User: A phenylalanine on a loop, the only aromatic residue in the site, marks the surface of interest on the galactitol-specific phosphotransferase enzyme IIB component.

The target sequence is: MNKKIIFACTSGIATSAVATEKVVQYCKSQGINVDPIQSNIGTIGKQDGMADLIIVTSAVKTELTTPVLNGLPLLTGFGEEELLEKIVAILKK

The starting 94-residue minibinder is: SNFMERALIDLALERARQISEEDDPEVRQLAIQQLQMVVTALAMRIIAKKDREVLEEFGKAVDEVEKELRKVGLPGAIDFVKKTYNEAKDEVNN

The two are predicted to dock like this:
């Protein structure tokens, strides 16, 4: 069963591709197929309820019903494993 | 290749622009913290690889980050970024 993750980045394509590749590959290793959706921070409010998870890479405050995680650890490496485990835990619910 | 380092440079530049344009002090504070983490991660990668080409690109990015941060008067953040760059420069050159 495919899970949908929205990646909302304000940086260039390289930043979004790094975050997407890491999450998709880790989830696949855990038996979860992810359908990644590329978006931007200005539109995620209209996308509430359309995905299982939203990952942002910029500094934001959001009040959405869809879980929102900050993806910066995917780029910096600081806390990356903990974030990937949390992503899987959310998707398995 | 230097794909990840260039992604971190782009992120540092974007975060500096966000800091200069952000009106919400709570979001701006978070953006400052994220800039510091990004710059630290970039420096660590440059040091580990001893990558002089990326070090030069980092130095140019530091100039642009300083320009953005000066728009809002953040001398502590500027000092952090410059110190982090200089540490990477010293480690690569030794």
């Amino acid at each position: 069963m495919n899970k949908k993750i929205i990646f909302a980045c304000t940086s260039g394509i390289a930043t979004s591709a790094v975050a997407t590749e890491k999450v998709v590959q880790y989830c696949k290793s855990q038996g979860i197929n992810v359908d990644p959706i590329q978006s931007n921070i200005g539109t995620i409010g209209k996308q509430d309820g359309m995905a299982d998870l939203i990952i942002v890479t910029s500094a934001v405050k959001t009040e959405l019903t869809t879980p929102v995680l900050n993806g910066l650890p995917l780029l910096t490496g600081f806390g990356e494993e903990e974030l990937l485990e949390k992503i899987v835990a959310i998707l398995k619910k | 290749s230097n794909f990840m380092e260039r992604a971190l440079i782009d992120l540092a530049l974007e975060r500096a622009r966000q800091i200069s344009e952000e009106d919400d002090p709570e979001v701006r504070q978070l953006a400052i913290q994220q800039l510091q983490m990004v710059v630290t991660a970039l420096a660590m990668r440059i040091i580990a690889k001893k990558d002089r080409e990326v070090l030069e690109e980092f130095g140019k990015a530091v100039d642009e980050v300083e320009k953005e941060l000066r728009k809002v008067g953040l001398p502590g953040a500027i000092d952090f970024v410059k110190k982090t760059y200089n540490e990477a420069k010293d480690e690569v050159n030794n």

How do they meet?

Model: All structures and binding effects here are predictions, with no binder made or assayed. The binder's first helix lies against target T10, A14, T15, V18 and L75 and reaches the loop from T57 to K61. Its second helix runs from that loop across target L72, T76 and F78.

User: What happens with binder substitutions F to E at position 3, A to D at position 7 and E to V at position 14?

Model: The variant is far less likely to bind, by the model, so the starting design remains the current lead. Originally, F3 and A7 cover target A14, T15 and V18, and E14 hydrogen-bonds to target T10. The variant cannot be placed reliably, perhaps because two acids would face a largely nonpolar patch.

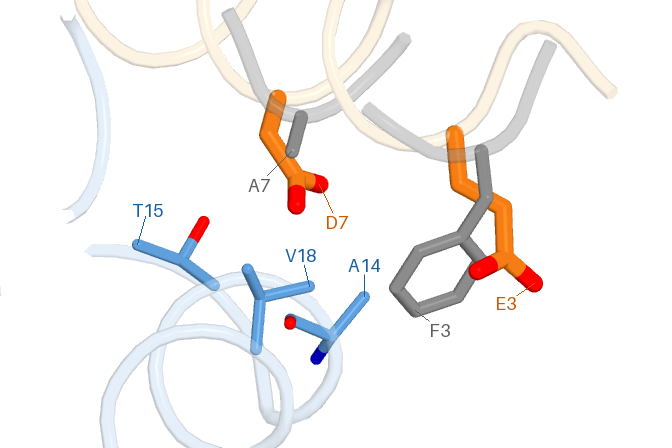
A to D at position 7 and F to E at position 3 near target A14, T15 and V18, with old side chains gray, new ones orange and target residues blue. Dashes in these pictures mark polar contacts in a single prediction; the description keeps to bonds found in a majority of the models.

User: And K to R at position 67?

Model: It is predicted to be tolerated, without gain, and is not kept. Neither side chain, on the third helix, makes lasting contact with the target.

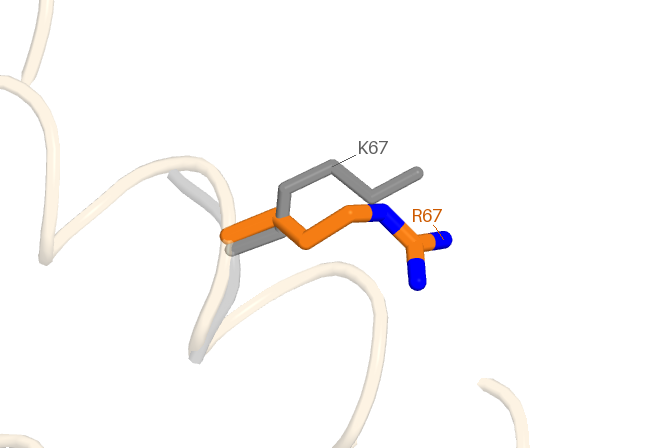
K to R at position 67, with no target residue nearby.

User: What about M to L at position 37, M to K at position 44 and E to D at position 68?

Model: This variant comes out ahead in the prediction and becomes the current lead. L37 rests on target L72 and F78 as methionine did, K44 gives up a contact with F78, and position 68 stays outside the interface. Leucine may offer similar packing with less flexibility, but the contacts do not explain the gain.

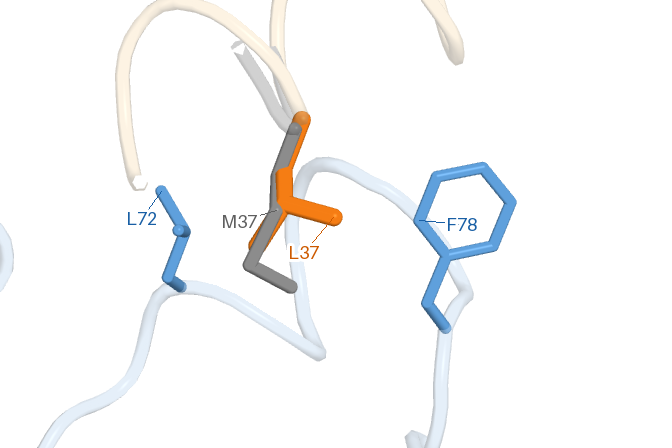
M to L at position 37 beside target L72 and F78.

User: E to D at position 14, with Q to K at position 36?

Model: The pair is predicted to be advantageous, and both carry forward. D14 keeps the hydrogen bond to target T10 and also touches S11, while position 36 makes no stable contact. Binder L8 and K44 regain target T76 and F78, respectively. A shorter acid may suit the two hydroxyl-bearing residues, though its effect is not isolated.

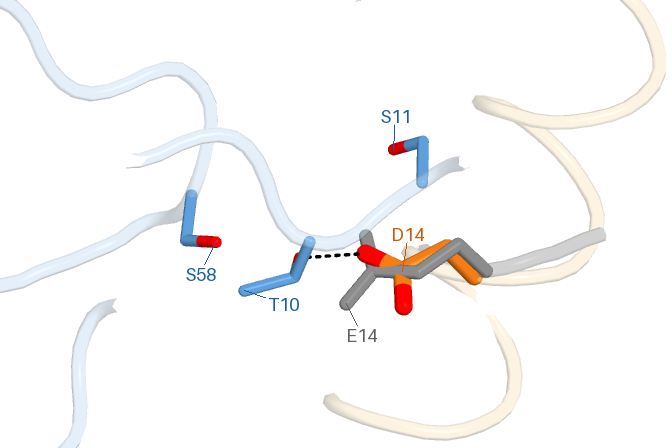
E to D at position 14 near target T10, S11 and S58.

User: How does A to V at position 7 fare?

Model: By the model, it is more likely to bind, making this the current lead. The contact shifts from target A14 to T15, while binder F3 loses target A14 and binder L8 loses target T76. Valine's extra methyl groups probably fill space against the target helix.

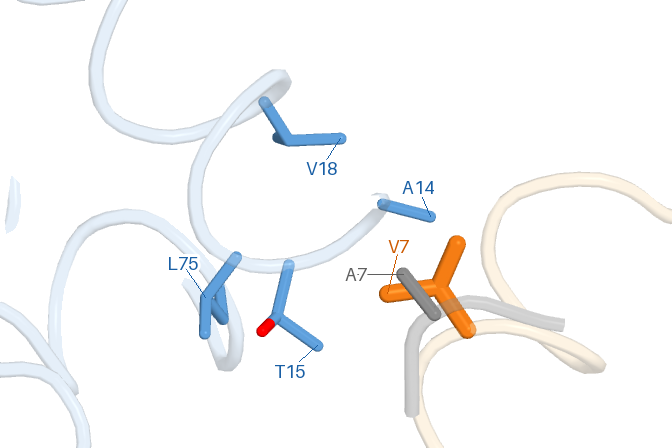
A to V at position 7 among target A14, T15, V18 and L75.

User: T to R at position 40?

Model: It comes out level in the prediction, so threonine stays. Both residues lie against target F78, arginine presumably using its hydrocarbon stem.

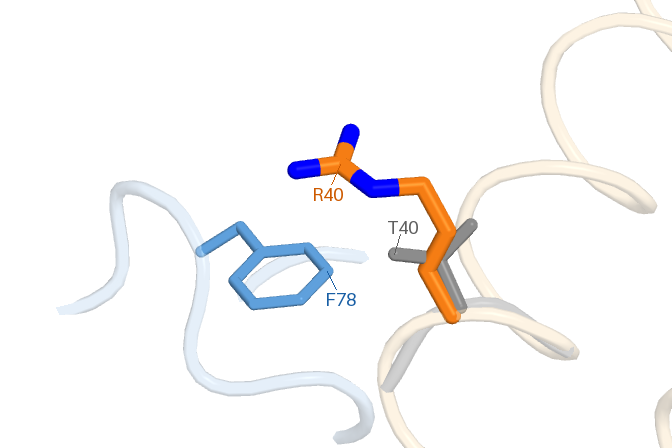
T to R at position 40 beside target F78.

User: What of D to Y at position 14, R to A at position 15 and L to R at position 30?

Model: Together they are predicted to be damaging and are dropped. Y14 touches target T10 and S58 but lacks aspartate's hydrogen bonds to T10 and S11. A15 loses arginine's bond to the target T57 backbone and its contact with S58. R30 trades packing on target A59 for a backbone bond to V60, apparently too little compensation.

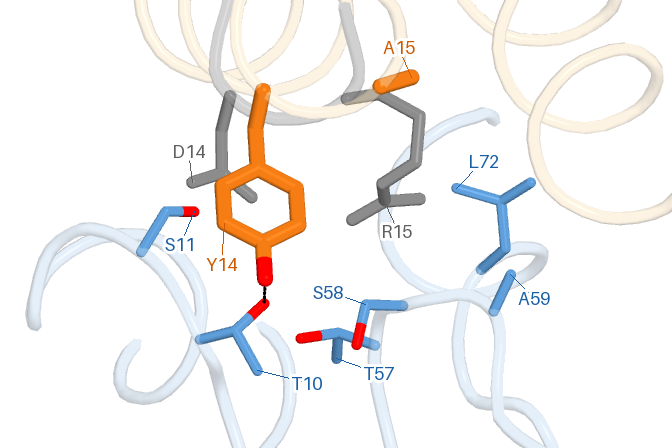
D to Y at position 14 and R to A at position 15 near target T10, S11, T57 and S58.

User: L to D at position 37, plus T to L at position 40?

Model: The prediction has this variant about even, and the current lead stands. D37 loses target L72 but keeps F78, which position 40 also still touches. Leucine at 40 might offset the cost of an acid beside nonpolar residues.

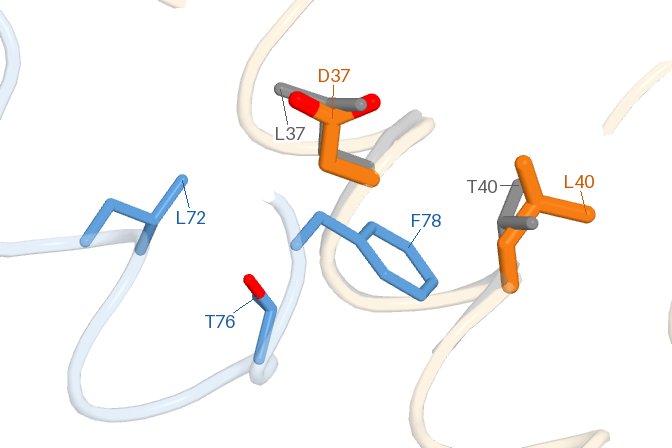
L to D at position 37 and T to L at position 40 near target L72, T76 and F78.

User: D to H at position 14 and Q to Y at position 18?

Model: These come out behind in the prediction and are not adopted. H14 touches target T10 and S11 and bonds to the T10 backbone, but the S11 hydrogen bond disappears. Y18 preserves glutamine's packing and backbone bond at target A59. The lost bond or the added bulk could be responsible.

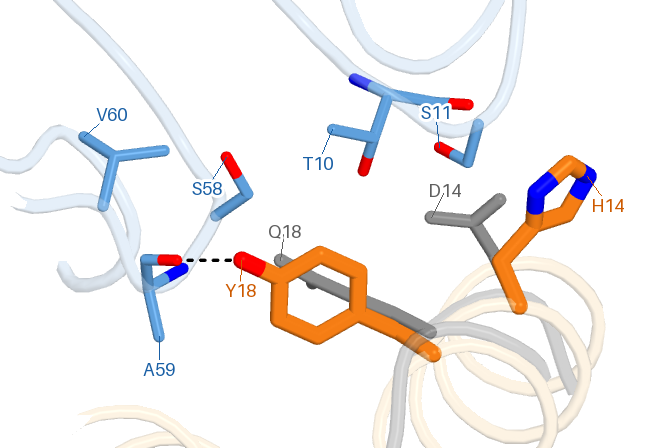
D to H at position 14 and Q to Y at position 18 near target T10, S11 and A59.

User: How about F to W at position 3, Q to W at position 18 and E to K at position 26?

Model: Binding is much less likely, by the model, so none is kept. W3 still meets target V18, but W18 loses the backbone bond to target A59. Both salt bridges to target K61, from binder positions 24 and 26, vanish, and binder V27 and L30 leave A59. Bulk and charge reversal plausibly disturb the fit around this loop.

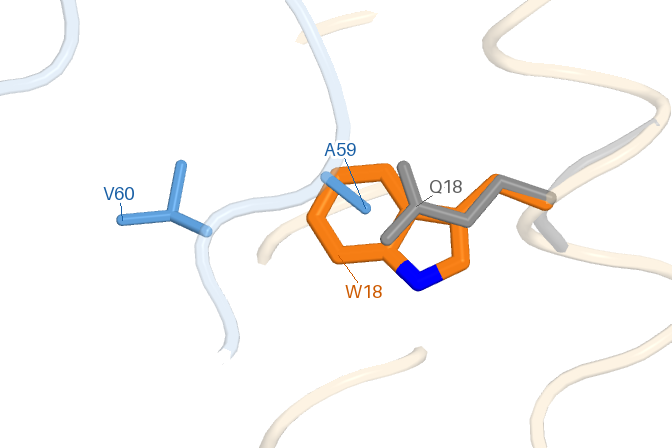
Q to W at position 18 near target A59 and V60, with the old binder laid onto the new pose.

User: V to H at position 7, V to F at position 27 and L to Q at position 37?

Model: This set is predicted to be severely damaging and is discarded. In the current lead, V7 meets target T15, V27 meets A59 and K61, and L37 meets L72 and F78. No dependable arrangement emerges for the variant, so crowding and lost nonpolar packing are only guesses.

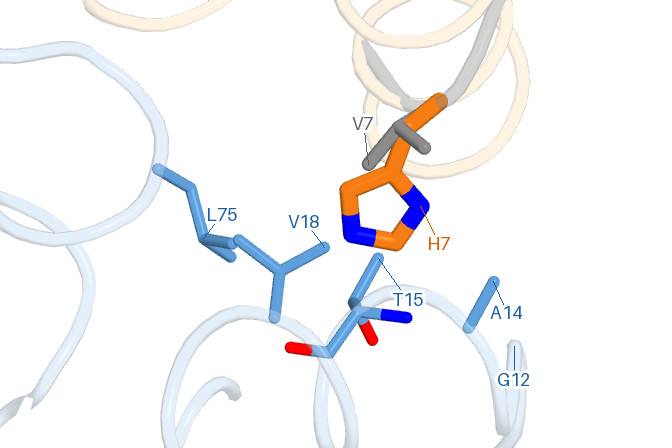
V to H at position 7 near target A14, T15 and V18, with the variant laid onto the earlier pose.

User: V to I at position 7 alone?

Model: Isoleucine is predicted to be tolerated, but valine stays. The contact moves from target T15 to A14, which binder F3 also regains. Either branched aliphatic residue seems to fit.

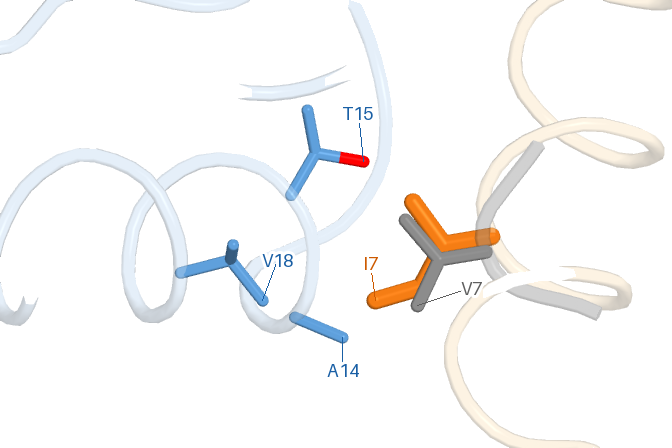
V to I at position 7 beside target A14, T15 and V18.

User: E to P at position 26, Q to N at position 34 and A to S at position 41?

Model: The variant falls behind in the prediction and is set aside. P26 cannot form the salt bridge to target K61. The shorter N34 keeps target L72 but no longer reaches A59, which binder V27 also loses. S41 adds a bond to the target T76 backbone, seemingly not enough to make up the difference.

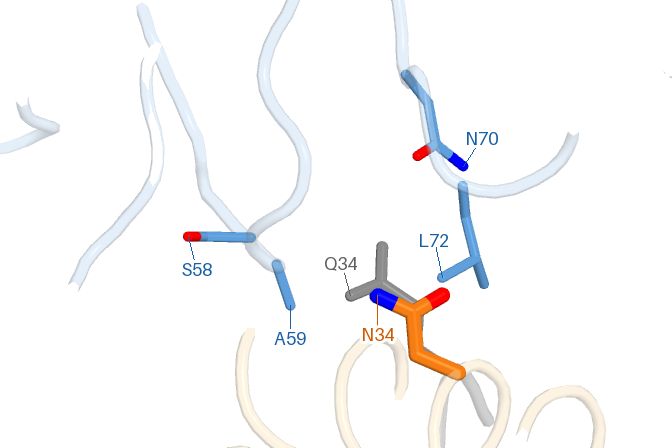
Q to N at position 34 near target A59, N70 and L72.

User: What follows from M to K at position 4, D to Q at position 24 and Q to W at position 34?

Model: They come out far behind in the prediction, leaving the current lead in place. Position 4 exchanges packing on target V18 for a positive charge near target K22, and Q24 loses the K61 salt bridge. W34 spreads over target T57, S58, A59, N70 and L72 but forfeits the A59 backbone bond. Broader contact apparently cannot offset repulsion and lost polar pairing.

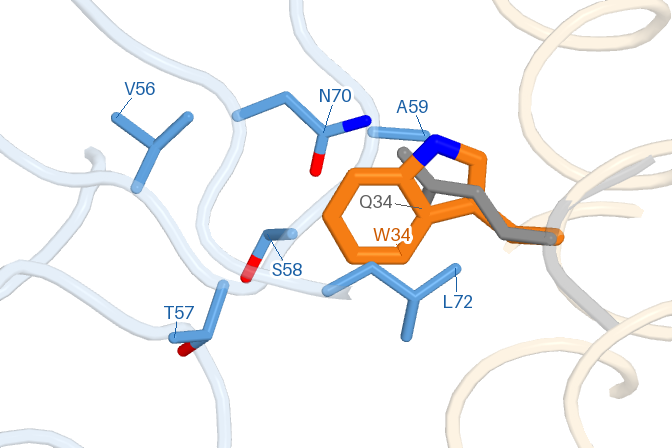
Q to W at position 34 among target T57, S58, A59, N70 and L72.

User: R to E at position 15, Q to I at position 18 and D to N at position 24?

Model: The model makes this variant less likely to bind, and it is dropped. The new side chains only graze the target, giving up backbone bonds to T57 and A59 and a salt bridge to K61. Binder Q34 also switches its bond from target A59 to N70, so the loop is probably held more loosely.

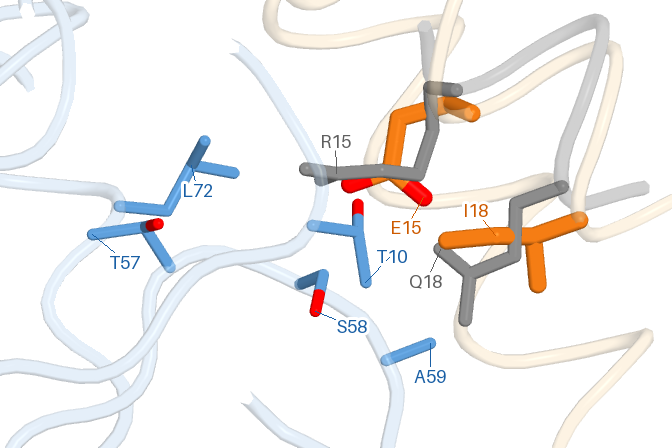
R to E at position 15 and Q to I at position 18 near target T57, S58 and A59.

User: V to I at position 7, now with R to N at position 17 and K to M at position 44?

Model: The prediction is essentially unchanged, as is the current lead. I7 touches target A14 as well as T15, position 17 has no stable partner, and M44 meets target F78 as lysine does.

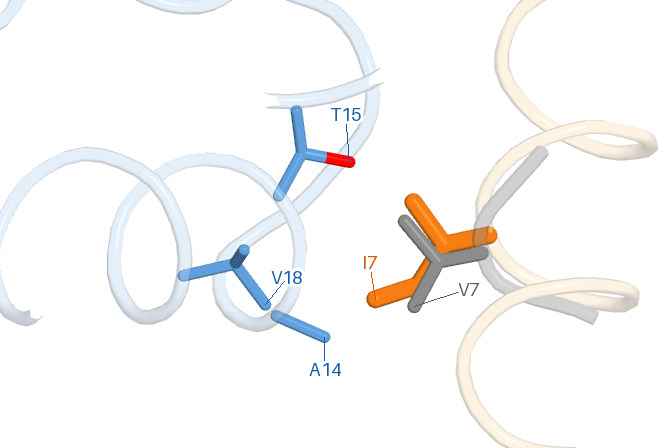
V to I at position 7 near target A14, T15 and V18.

User: L to K at position 13, with K to M at position 44?

Model: This is about as likely to bind, by the model, and is not carried forward. Position 13 stays off the interface, and target F78 seems to accept either long side chain at 44.

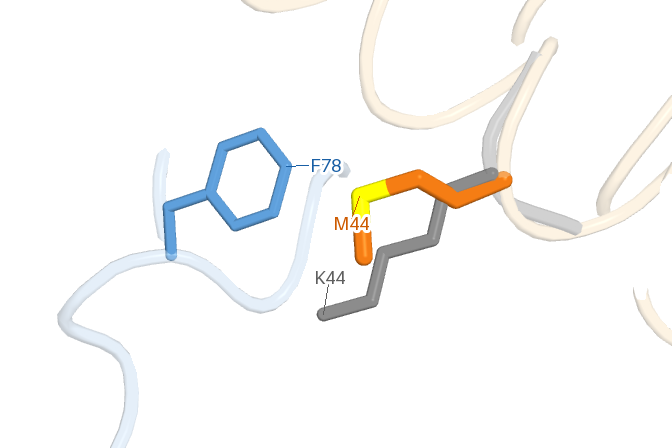
K to M at position 44 beside target F78.

User: L to W at position 30?

Model: This single substitution is predicted to be highly damaging, so leucine stays. W30 adds target S58 to the A59 contact, but binder R15 loses S58, Q18 loses its A59 bond, and D24 loses K61. New links from binder R15 to target T10 and binder E22 to target K61 do not rescue it. The large ring probably displaces its neighbors.

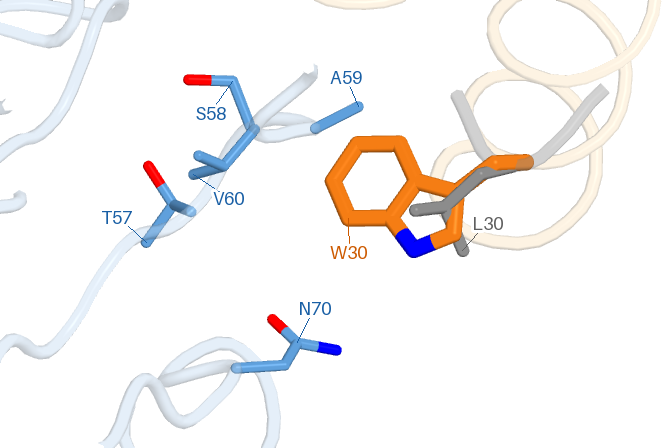
L to W at position 30 near target S58, A59 and V60.

User: Q to S at position 34, L to M at position 37 and T to W at position 40?

Model: The variant lands far behind in the prediction and is not kept. S34 loses target A59 and only brushes L72, M37 keeps F78 but loses L72, and W40 stays on F78. Binder V27 and L30 also leave target A59, and binder L11 leaves target L75, suggesting a wider loosening.

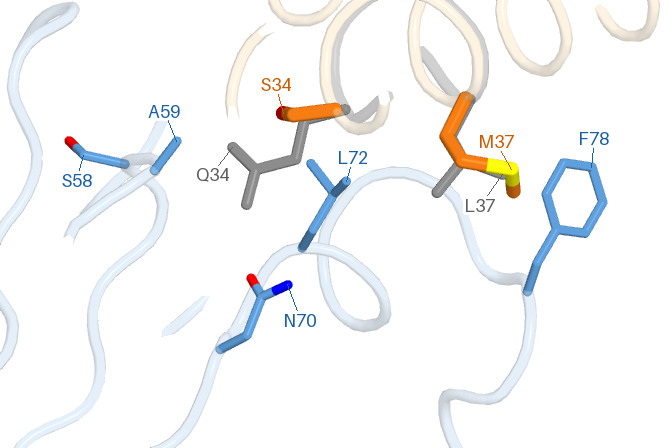
L to M at position 37 and Q to S at position 34 near target A59, L72 and F78.

User: Which design is best overall, and what does this target want?

Model: The current lead, carrying V7, D14, K36, L37, K44 and D68, comes out far ahead of the start in the prediction, with a confidently modelled interface.

Its sequence is: SNFMERVLIDLALDRARQISEEDDPEVRQLAIQQLKLVVTALAKRIIAKKDREVLEEFGKAVDEVEKDLRKVGLPGAIDFVKKTYNEAKDEVNN

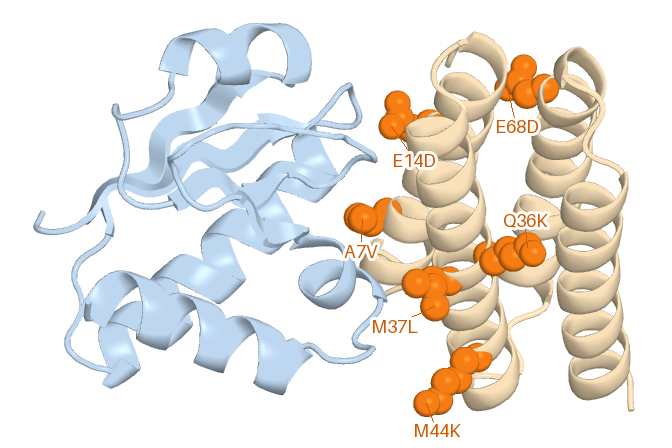
The final complex, with the target pale blue, the binder pale orange and side chains that differ from the start as orange spheres.

The predictions favor a close polar fit around the target loop from T57 to K61. Binder R15, Q18 and Q34 bond to its backbone, acidic D24 and E26 pair with K61, and moderately sized V27 and L30 cover A59. Nearby, they favor a short acid at binder position 14 for target T10 and S11.

Nonpolar packing supplies the rest: binder F3 and M4 on target V18, valine or isoleucine at 7 against the same helix, binder L8 and L11 on target L75, and binder L37, V38 and A41 across target L72, T76 and F78. Binder positions 37, 40 and 44, around F78, appear more forgiving.

The predictions argue against tryptophan at binder position 30. Less certainly, since those substitutions come in groups, they also disfavor charges at 3, 4 and 7, rings at 14 and 18, resizing Q34, and removing R15 or the acids facing target K61.